The target is CD209 antigen-like protein E from Cyprinoidei, possibly a single domain of it. Its site combines helical surface with neighbouring loops and carries both hydrophobic and polar side chains. The binder is a nanobody, and both chains are numbered sequentially. All structures and binding outcomes here are computational estimates, and none has been measured.

Target sequence: MKNWSDSRQFCRDHGADLVIIKSKEKQSRVYSFIKENMGVSVWIGLSDIEIEGNMKWVDNSPLKEGFWLKGEPNDNGGNEDCVLMNTNPDLNNWNDISCSEKGRILCE

Starting nanobody: QVQLQESGGGLVQAGGSLRLSCAASGNISRVFDYGWYRQAPGKEREFVAAIFLDGDTNYADSVKGRFTISRDNAKNTVYLQMNSLKPEDTAVYYCASAFLEYWGQGTQVTVSS

Predicted starting complex, target first:
Amino acid sequence: MKNWSDSRQFCRDHGADLVIIKSKEKQSRVYSFIKENMGVSVWIGLSDIEIEGNMKWVDNSPLKEGFWLKGEPNDNGGNEDCVLMNTNPDLNNWNDISCSEKGRILCE
Amino acid sequence: QVQLQESGGGLVQAGGSLRLSCAASGNISRVFDYGWYRQAPGKEREFVAAIFLDGDTNYADSVKGRFTISRDNAKNTVYLQMNSLKPEDTAVYYCASAFLEYWGQGTQVTVSS
């Protein structure tokens, strides 16, 4: 498991990038693929690293609607926030957290 | 655009071993993660094992220590080594990829007591 930036670099070193989720259908498939694999959170390709408070996908498109945990995003940590997907039973399972935390790598 | 083909299923006695294969073809440059799923008669399809691009793996509790997922990237093939098979492992086994976008047709595994 790696922080967000190292996870992204791993994917890019293999000709990929972190997973992008712009539809409920994609969210449902990714959730179904990982949900049996425990409570281990996975990075998705969404952060505000470039501009504080402005969430952007790794393809540089802006975030429109997300699949957030109840009460998220909450900007508890301040500056650099990155997005994890939890494996709880709800499809609304994104959490914004410090980009220095560790998560599982999911490339596409 | 991606085709998955399972093979290696069959009839085996309890305590025996089988190795399943899943060969990927087509536009596979966008496929990095693979999973094995199974469905017994009258039951829902259930997760068995997954392998990620970084080599990390996950297993259902019911198969941990008995099954091993592996991959050969040069052959675009994923394997499921099944040891210490039990009658409860009897099912059709499916390979899936790209977050369950692509599925194989399945291969039957039957474990006799």
């Amino acid at each position: 498991m790696k922080n967000w930036s190292d996870s992204r670099q791993f994917c890019r070193d293999h000709g990929a990038d972190l997973v992008i989720i712009k539809s409920k259908e994609k969210q449902s498939r990714v959730y179904s693929f990982i949900k049996e694999n425990m409570g281990v959170s996975v990075w998705i390709g969404l952060s505000d690293i470039e501009i504080e408070g402005n969430m952007k996908w790794v393809d540089n498109s802006p975030l429109k609607e997300g699949f957030w945990l109840k009460g998220e995003p909450n900007d508890n940590g301040g500056n650099e926030d990155c997005v994890l997907m939890n494996t709880n039973p709800d499809l609304n399972n994104w959490n914004d957290i410090s980009c220095s935390e560790k998560g599982r790598i999911l490339c596409e | 655009q991606v085709q998955l083909q399972e093979s290696g299923g069959g009839l085996v006695q309890a305590g025996g071993s089988l190795r399943l294969s899943c060969a990927a073809s087509g536009n596979i440059s966008r496929v990095f993660d693979y999973g094995w799923y199974r469905q017994a008669p009258g039951k829902e399809r259930e997760f068995v094992a997954a392998i990620f691009l970084d080599g990390d793996t996950n297993y259902a509790d019911s198969v941990k220590g008995r099954f091993t997922i592996s991959r050969d990237n040069a052959k675009n093939t994923v394997y499921l080594q099944m040891n210490s098979l039990k009658p409860e492992d009897t099912a059709v086994y499916y390979c899936a990829s790209a977050f369950l976008e692509y599925w194989g047709q399945g291969t039957q595994v039957t474990v006799s007591s």

Each design mutates the baseline, the best nanobody so far, which carries forward unless a replacement is stated.

The first design has glycine in place of Asp54, which rests on target Phe10, and serine in place of Glu101, which forms a salt bridge with target Arg29. In a word, the prediction is worse, and by a wide margin. No reliable binding pose emerges. Losing the salt bridge may contribute, as may glycine's added flexibility in CDR2.

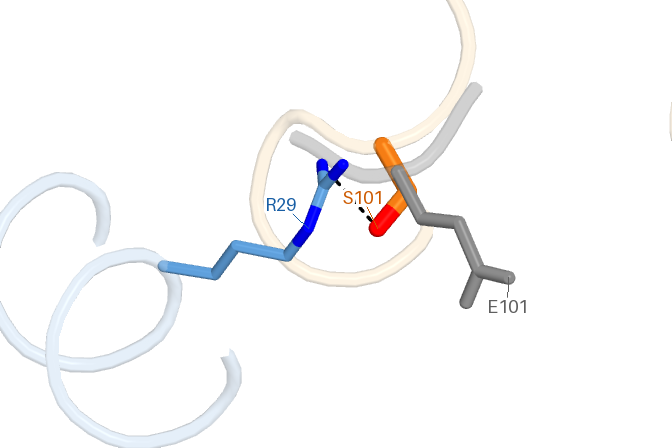
Serine in place of Glu101 beside target Arg29, with the old side chain gray, the new one orange and target residues blue. Dashes in these pictures mark polar contacts in a single prediction; the text goes by what most predictions agree on, which may be fewer bonds.

The second design has arginine in place of Tyr34, threonine in place of Asn58 and tyrosine in place of Leu100. Tyr34 grazes target Phe33, Asn58 lies against target Asn37 and Met38, and Leu100 covers target Ser32 and Phe33. This variant is predicted to bind more strongly, and it becomes the baseline with all three mutations.

Tyr100 keeps leucine's packing and adds hydrogen bonds to target Glu36 and Asn37. Thr58 bonds to the backbone of that asparagine, which the binder's Tyr37 also engages, while Arg34 finds no stable partner. This polar network probably outweighs some packing lost elsewhere, although no single mutation can be credited.

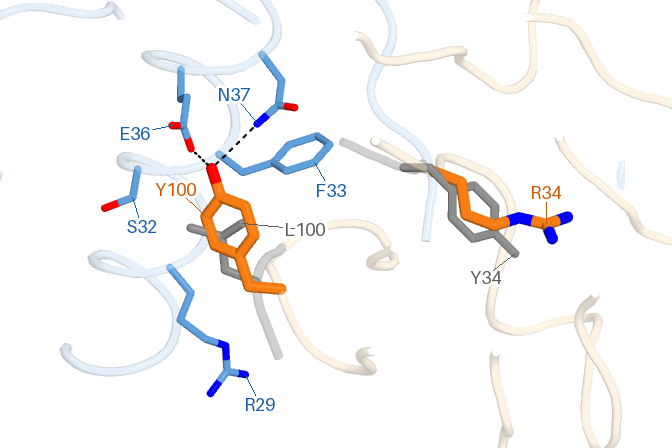
Tyrosine in place of Leu100 and arginine in place of Tyr34, with target Ser32, Phe33, Glu36 and Asn37.

Next come asparagine in place of Asp56, which pairs with target Arg104, and glutamate in place of the hydrogen-bonding Tyr100. Predicted target engagement falls sharply relative to the baseline, leaving no dependable pose. Asparagine cannot form a salt bridge, and glutamate may be repelled by target Glu36.

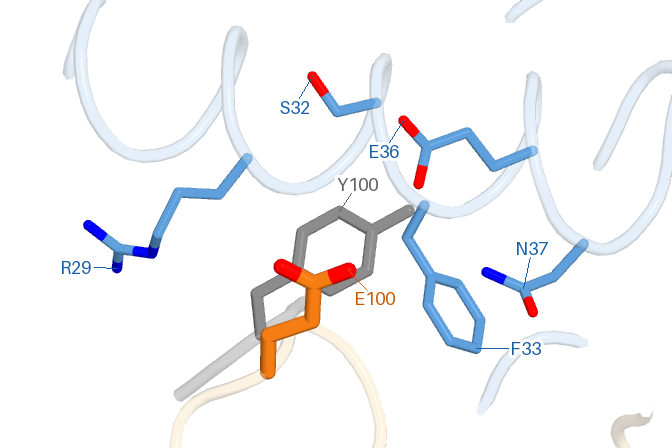
Glutamate in place of Tyr100, with target Arg29, Ser32, Phe33, Glu36 and Asn37.

The fourth design puts methionine in place of Phe52, now against target Phe33, Asn37 and Met38, and glutamine in place of Tyr100. The computed verdict is much worse, with the pose unresolved. Glutamine can still hydrogen-bond, but both positions give up a rigid ring that likely suits target Phe33.

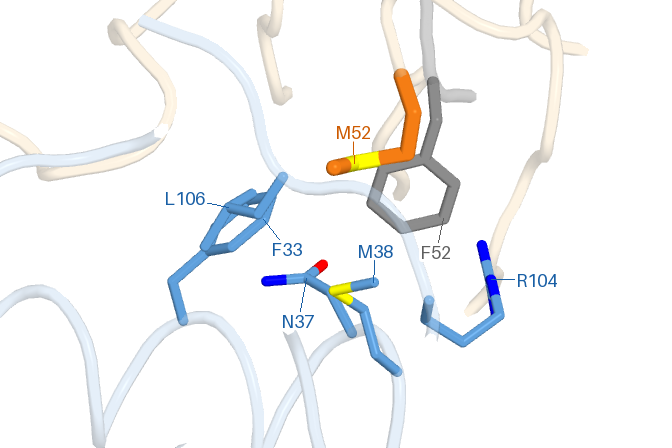
Methionine in place of Phe52, with target Phe33, Asn37 and Met38.

The fifth combines methionine in place of Phe52, phenylalanine in place of Ala98 and serine in place of Tyr100, all three original residues touching target Phe33. Binding is expected to be far weaker than the baseline's, and no credible complex forms. A ring at 98 apparently cannot replace the two removed, and may itself crowd the site.

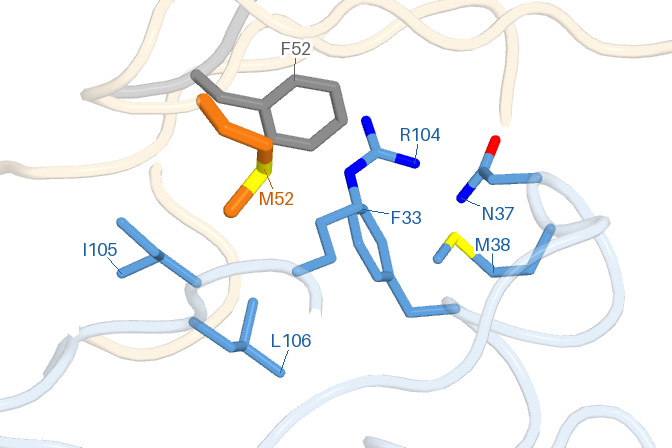
Methionine in place of Phe52, with target Phe33, Met38, Arg104 and Leu106.

The sixth has arginine in place of Asp54, histidine in place of Ser97 and methionine in place of Phe99. In this baseline Asp54 meets target Phe10 and Arg104, Ser97 brushes target Phe33, and Phe99 sits among target Val19, Lys26, Val30, Phe33 and Leu106. Modelled engagement is greatly reduced, with no trustworthy pose. Turning a salt bridge with Arg104 into a meeting of like charges is one plausible cause.

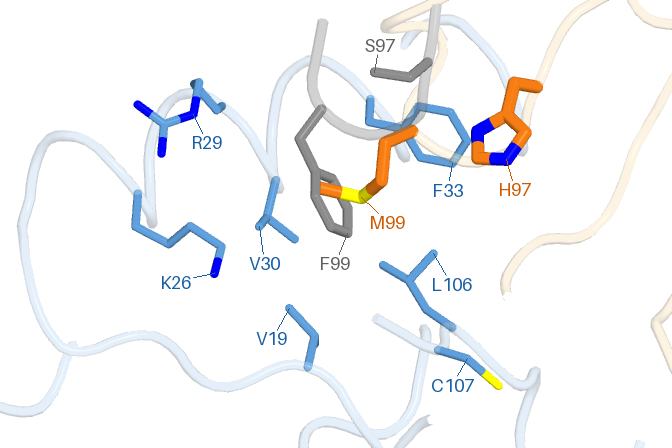
Methionine in place of Phe99 and histidine in place of Ser97, with target Val19, Val30, Phe33 and Leu106.

The seventh pairs methionine in place of Phe99, in that largely hydrophobic pocket, with glutamate in place of Asp56, a partner of target Arg104. The prediction is better, and both mutations enter the baseline.

Met99 packs against target Val19, Val30, Phe33, Leu106 and Glu108, and makes a backbone hydrogen bond to target Arg29. Glu56 only skims target Arg104, and Asp54 also loses its salt bridge there. A flexible side chain fitting the pocket more closely could explain the gain, though methionine is not tested alone. The sixth design's loss therefore probably arises from its other mutations.

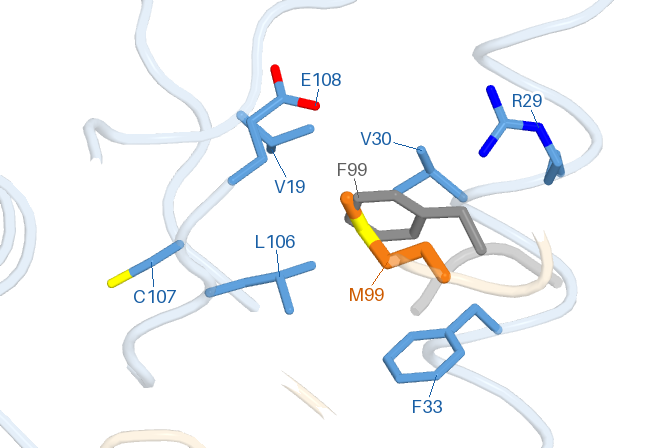
Methionine in place of Phe99, with target Val19, Arg29, Val30, Phe33, Leu106 and Glu108.

The eighth design has proline in place of Leu53, which touches target Phe10, His14 and Cys107, and phenylalanine in place of Tyr100, which spans target Arg29, Ser32, Phe33, Glu36 and Asn37. It is expected to bind much more weakly than the baseline. Pro53 reaches only Phe10, and Phe100 still packs but lacks the hydroxyl for bonding to Glu36 and Asn37. Either loss could be responsible.

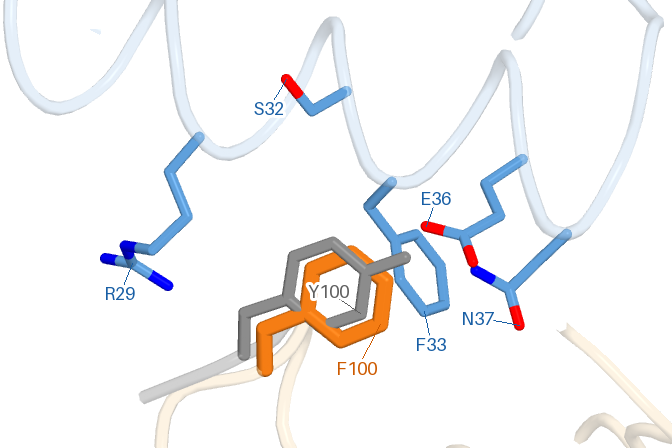
Phenylalanine in place of Tyr100, with target Ser32, Phe33, Glu36 and Asn37.

The ninth effectively moves a hydroxyl, with phenylalanine in place of Tyr100 and tyrosine in place of Phe52, the neighbour of target Phe33, Asn37 and Met38. The computed effect on engagement is a large drop. Tyr52 retains only Phe33, and the hydrogen bonds from position 100 disappear. Keeping both rings thus seems insufficient.

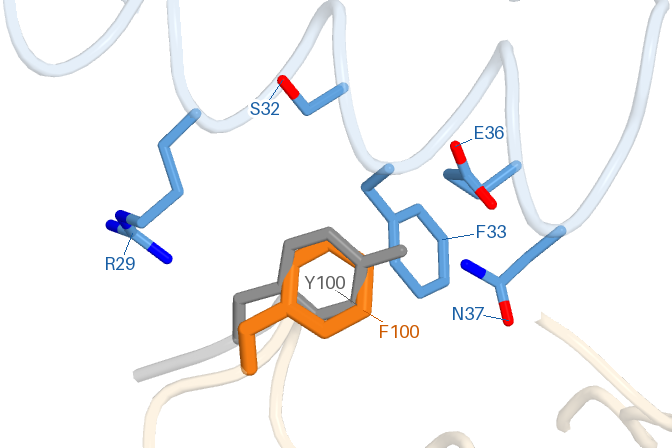
Phenylalanine in place of Tyr100, with target Arg29, Phe33, Glu36 and Asn37.

The tenth has tyrosine in place of Asp33, which leans on target Phe33, threonine in place of Glu56, at the edge of target Arg104, and phenylalanine in place of Tyr100. The forecast is far worse, and the binder has no settled position. Added bulk at 33 may compound the missing hydroxyl at 100.

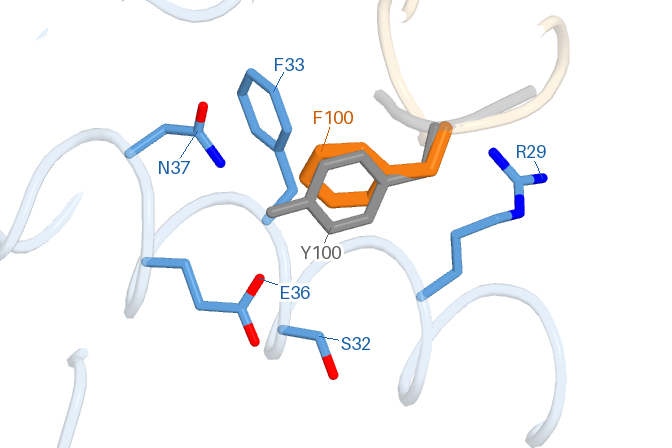
Phenylalanine in place of Tyr100, overlaid on the baseline pose, with target Phe33, Glu36 and Asn37.

The eleventh puts leucine in place of Phe32, which contacts target Ala16 and Glu108, leucine in place of Phe52 and valine in place of Leu53. The latter two cover the target's Phe33 and Phe10 patches, respectively. Much weaker binding is expected. Leu32 trades target Ala16 for Cys107, Leu52 loses target Asn37, and Val53 falls short of Cys107. The smaller side chains probably underfill the interface, even though Asp54 regains its salt bridge.

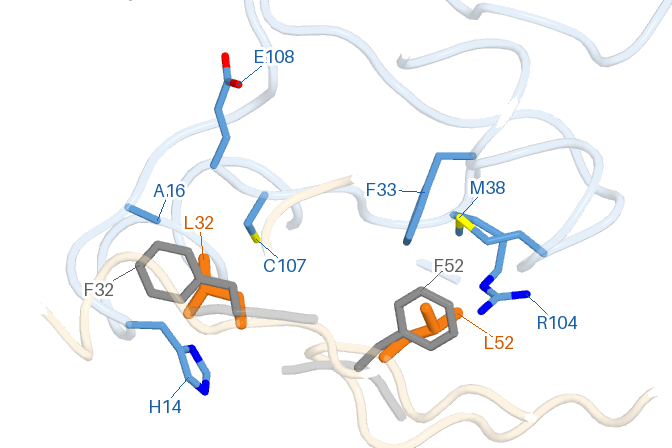
Leucine in place of Phe32 and Phe52, with target Ala16, Phe33, Met38, Cys107 and Glu108.

The twelfth has glutamate in place of Asp33, beside target Phe33, and asparagine in place of Leu53, against target Phe10, His14 and Cys107. Predicted engagement drops steeply, without a convincing pose. Asparagine is close to leucine in size, but its polar amide probably suits this patch poorly.

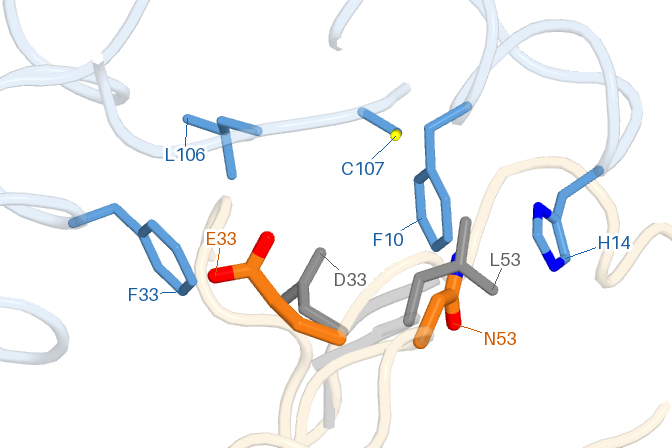
Asparagine in place of Leu53 and glutamate in place of Asp33, overlaid on the baseline pose, with target Phe10, His14, Phe33 and Cys107.

The thirteenth has phenylalanine in place of Leu53, on that same patch, and tyrosine in place of Phe32, next to target Ala16 and Glu108. The modelled result is much worse. Tyr32 leaves both partners for target His14, while Phe53 exchanges His14 for target Ile105. Met99 and Tyr100 also shed contacts, suggesting that the extra bulk shifts the binder.

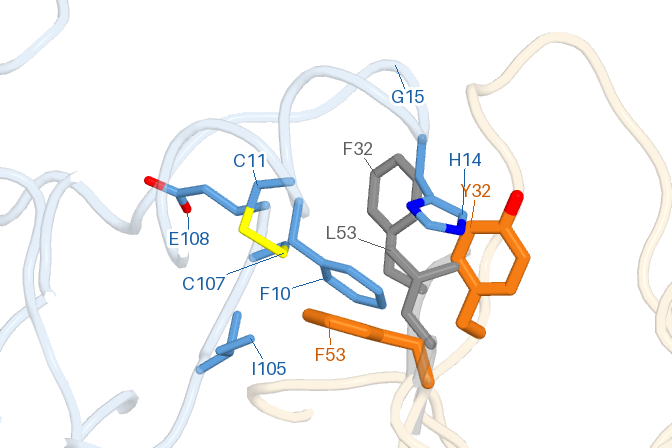
Phenylalanine in place of Leu53 and tyrosine in place of Phe32, with target Phe10, His14, Ile105 and Cys107.

The fourteenth has leucine in place of Phe52, glutamate in place of Asp54 and aspartate in place of Glu56. The originals lie near target Phe33, Phe10 and Arg104, respectively. Binding is predicted to be far weaker than the baseline's. Asp56 restores the salt bridge and Glu54 keeps Phe10, but Leu52 again loses target Asn37. That small change only partly explains so large a drop.

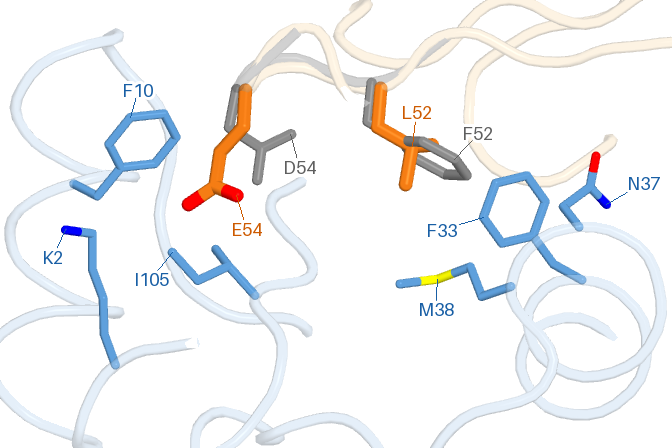
Leucine in place of Phe52 and glutamate in place of Asp54, with target Phe10, Phe33, Asn37 and Met38.

The fifteenth uses alanine in place of Glu56, near target Arg104, phenylalanine in place of Thr58 and arginine in place of Tyr100. Both Thr58 and Tyr100 hydrogen-bond to target Asn37. Computed engagement is heavily reduced, and the pose is uncertain. Phenylalanine cannot make threonine's bond, and arginine may be unwelcome near target Arg29.

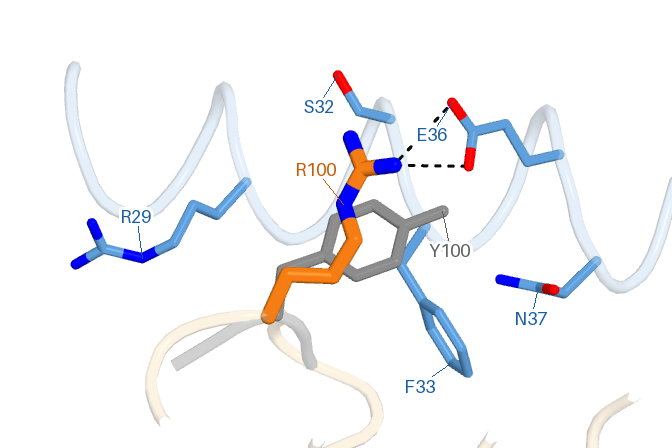
Arginine in place of Tyr100, with target Arg29, Phe33, Glu36 and Asn37.

The sixteenth has serine in place of Asp54, on target Phe10, and glutamate in place of Tyr100, beside target Glu36. The prediction is far worse, with no reliable complex. As in the third design, exchanging the ring for a negative charge near Glu36 is a likely contributor.

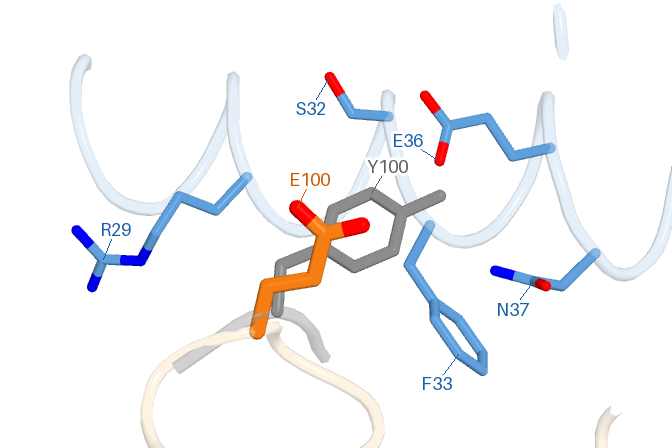
Glutamate in place of Tyr100, with target Ser32, Phe33, Glu36 and Asn37.

The seventeenth has phenylalanine in place of both Leu53, on target Phe10, and the pocket-filling Met99, plus glycine in place of Tyr100. Much weaker binding is expected, and no firm pose is found. Earlier baselines accommodate Phe99, so suspicion falls more on the bulk at 53 and the missing side chain at 100.

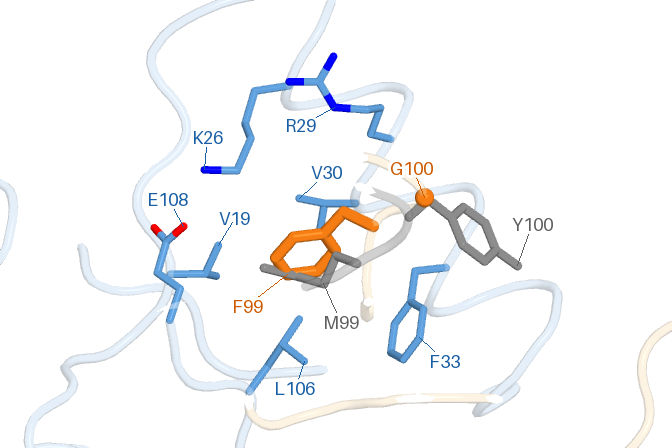
Phenylalanine in place of Met99 and glycine in place of Tyr100, with target Val19, Val30, Phe33 and Leu106.

The eighteenth has asparagine in place of Leu53 and isoleucine in place of both Thr58 and Glu101. Leu53 covers target Phe10, Thr58 bonds to the backbone of target Asn37, and Glu101 now just grazes target Arg29. Predicted engagement falls far below the baseline, with no dependable pose. The likely problem is mismatched polarity, with an amide on a hydrophobic patch and a hydrocarbon replacing a bonding hydroxyl.

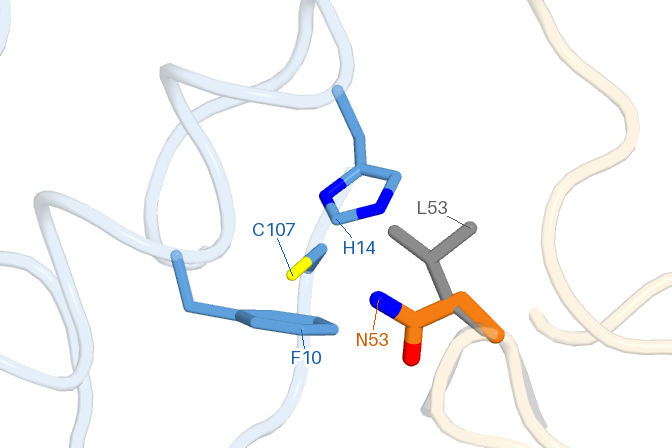
Asparagine in place of Leu53, overlaid on the baseline pose, with target Phe10, His14 and Cys107.

The seventh design is the best overall, with a confidently modelled interface and far better predicted binding than the start. It carries Arg34, Glu56, Thr58, Met99 and Tyr100.

Final nanobody: QVQLQESGGGLVQAGGSLRLSCAASGNISRVFDRGWYRQAPGKEREFVAAIFLDGETTYADSVKGRFTISRDNAKNTVYLQMNSLKPEDTAVYYCASAMYEYWGQGTQVTVSS

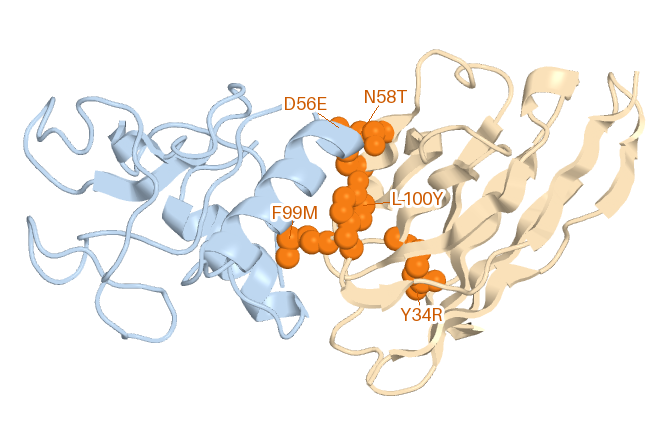
The whole final complex, with the target pale blue, the binder pale orange and side chains that differ from the start as orange spheres.

The predictions favor a binder that surrounds target Phe33 with hydrophobic side chains and hydrogen-bonds to target Glu36 and Asn37. On the binder, this means flexible, nonpolar methionine at 99, a ring with a hydroxyl at 100 and a small hydrogen-bonding threonine at 58. Framework Tyr37 and Arg45 support them by engaging target Asn37 and Glu36, respectively. Phenylalanine at 32 and 52 and leucine at 53 complete the packing. Acidic residues at 54 and 56 accompany every baseline, although salt bridges to target Arg104 appear dispensable.

The predictions disfavor removing the ring or hydroxyl at 100, resizing the side chains at 32, 52 or 53, making 53 polar, and placing large hydrophobic residues at 58. Because every design changes several residues, these preferences are inferred from combinations.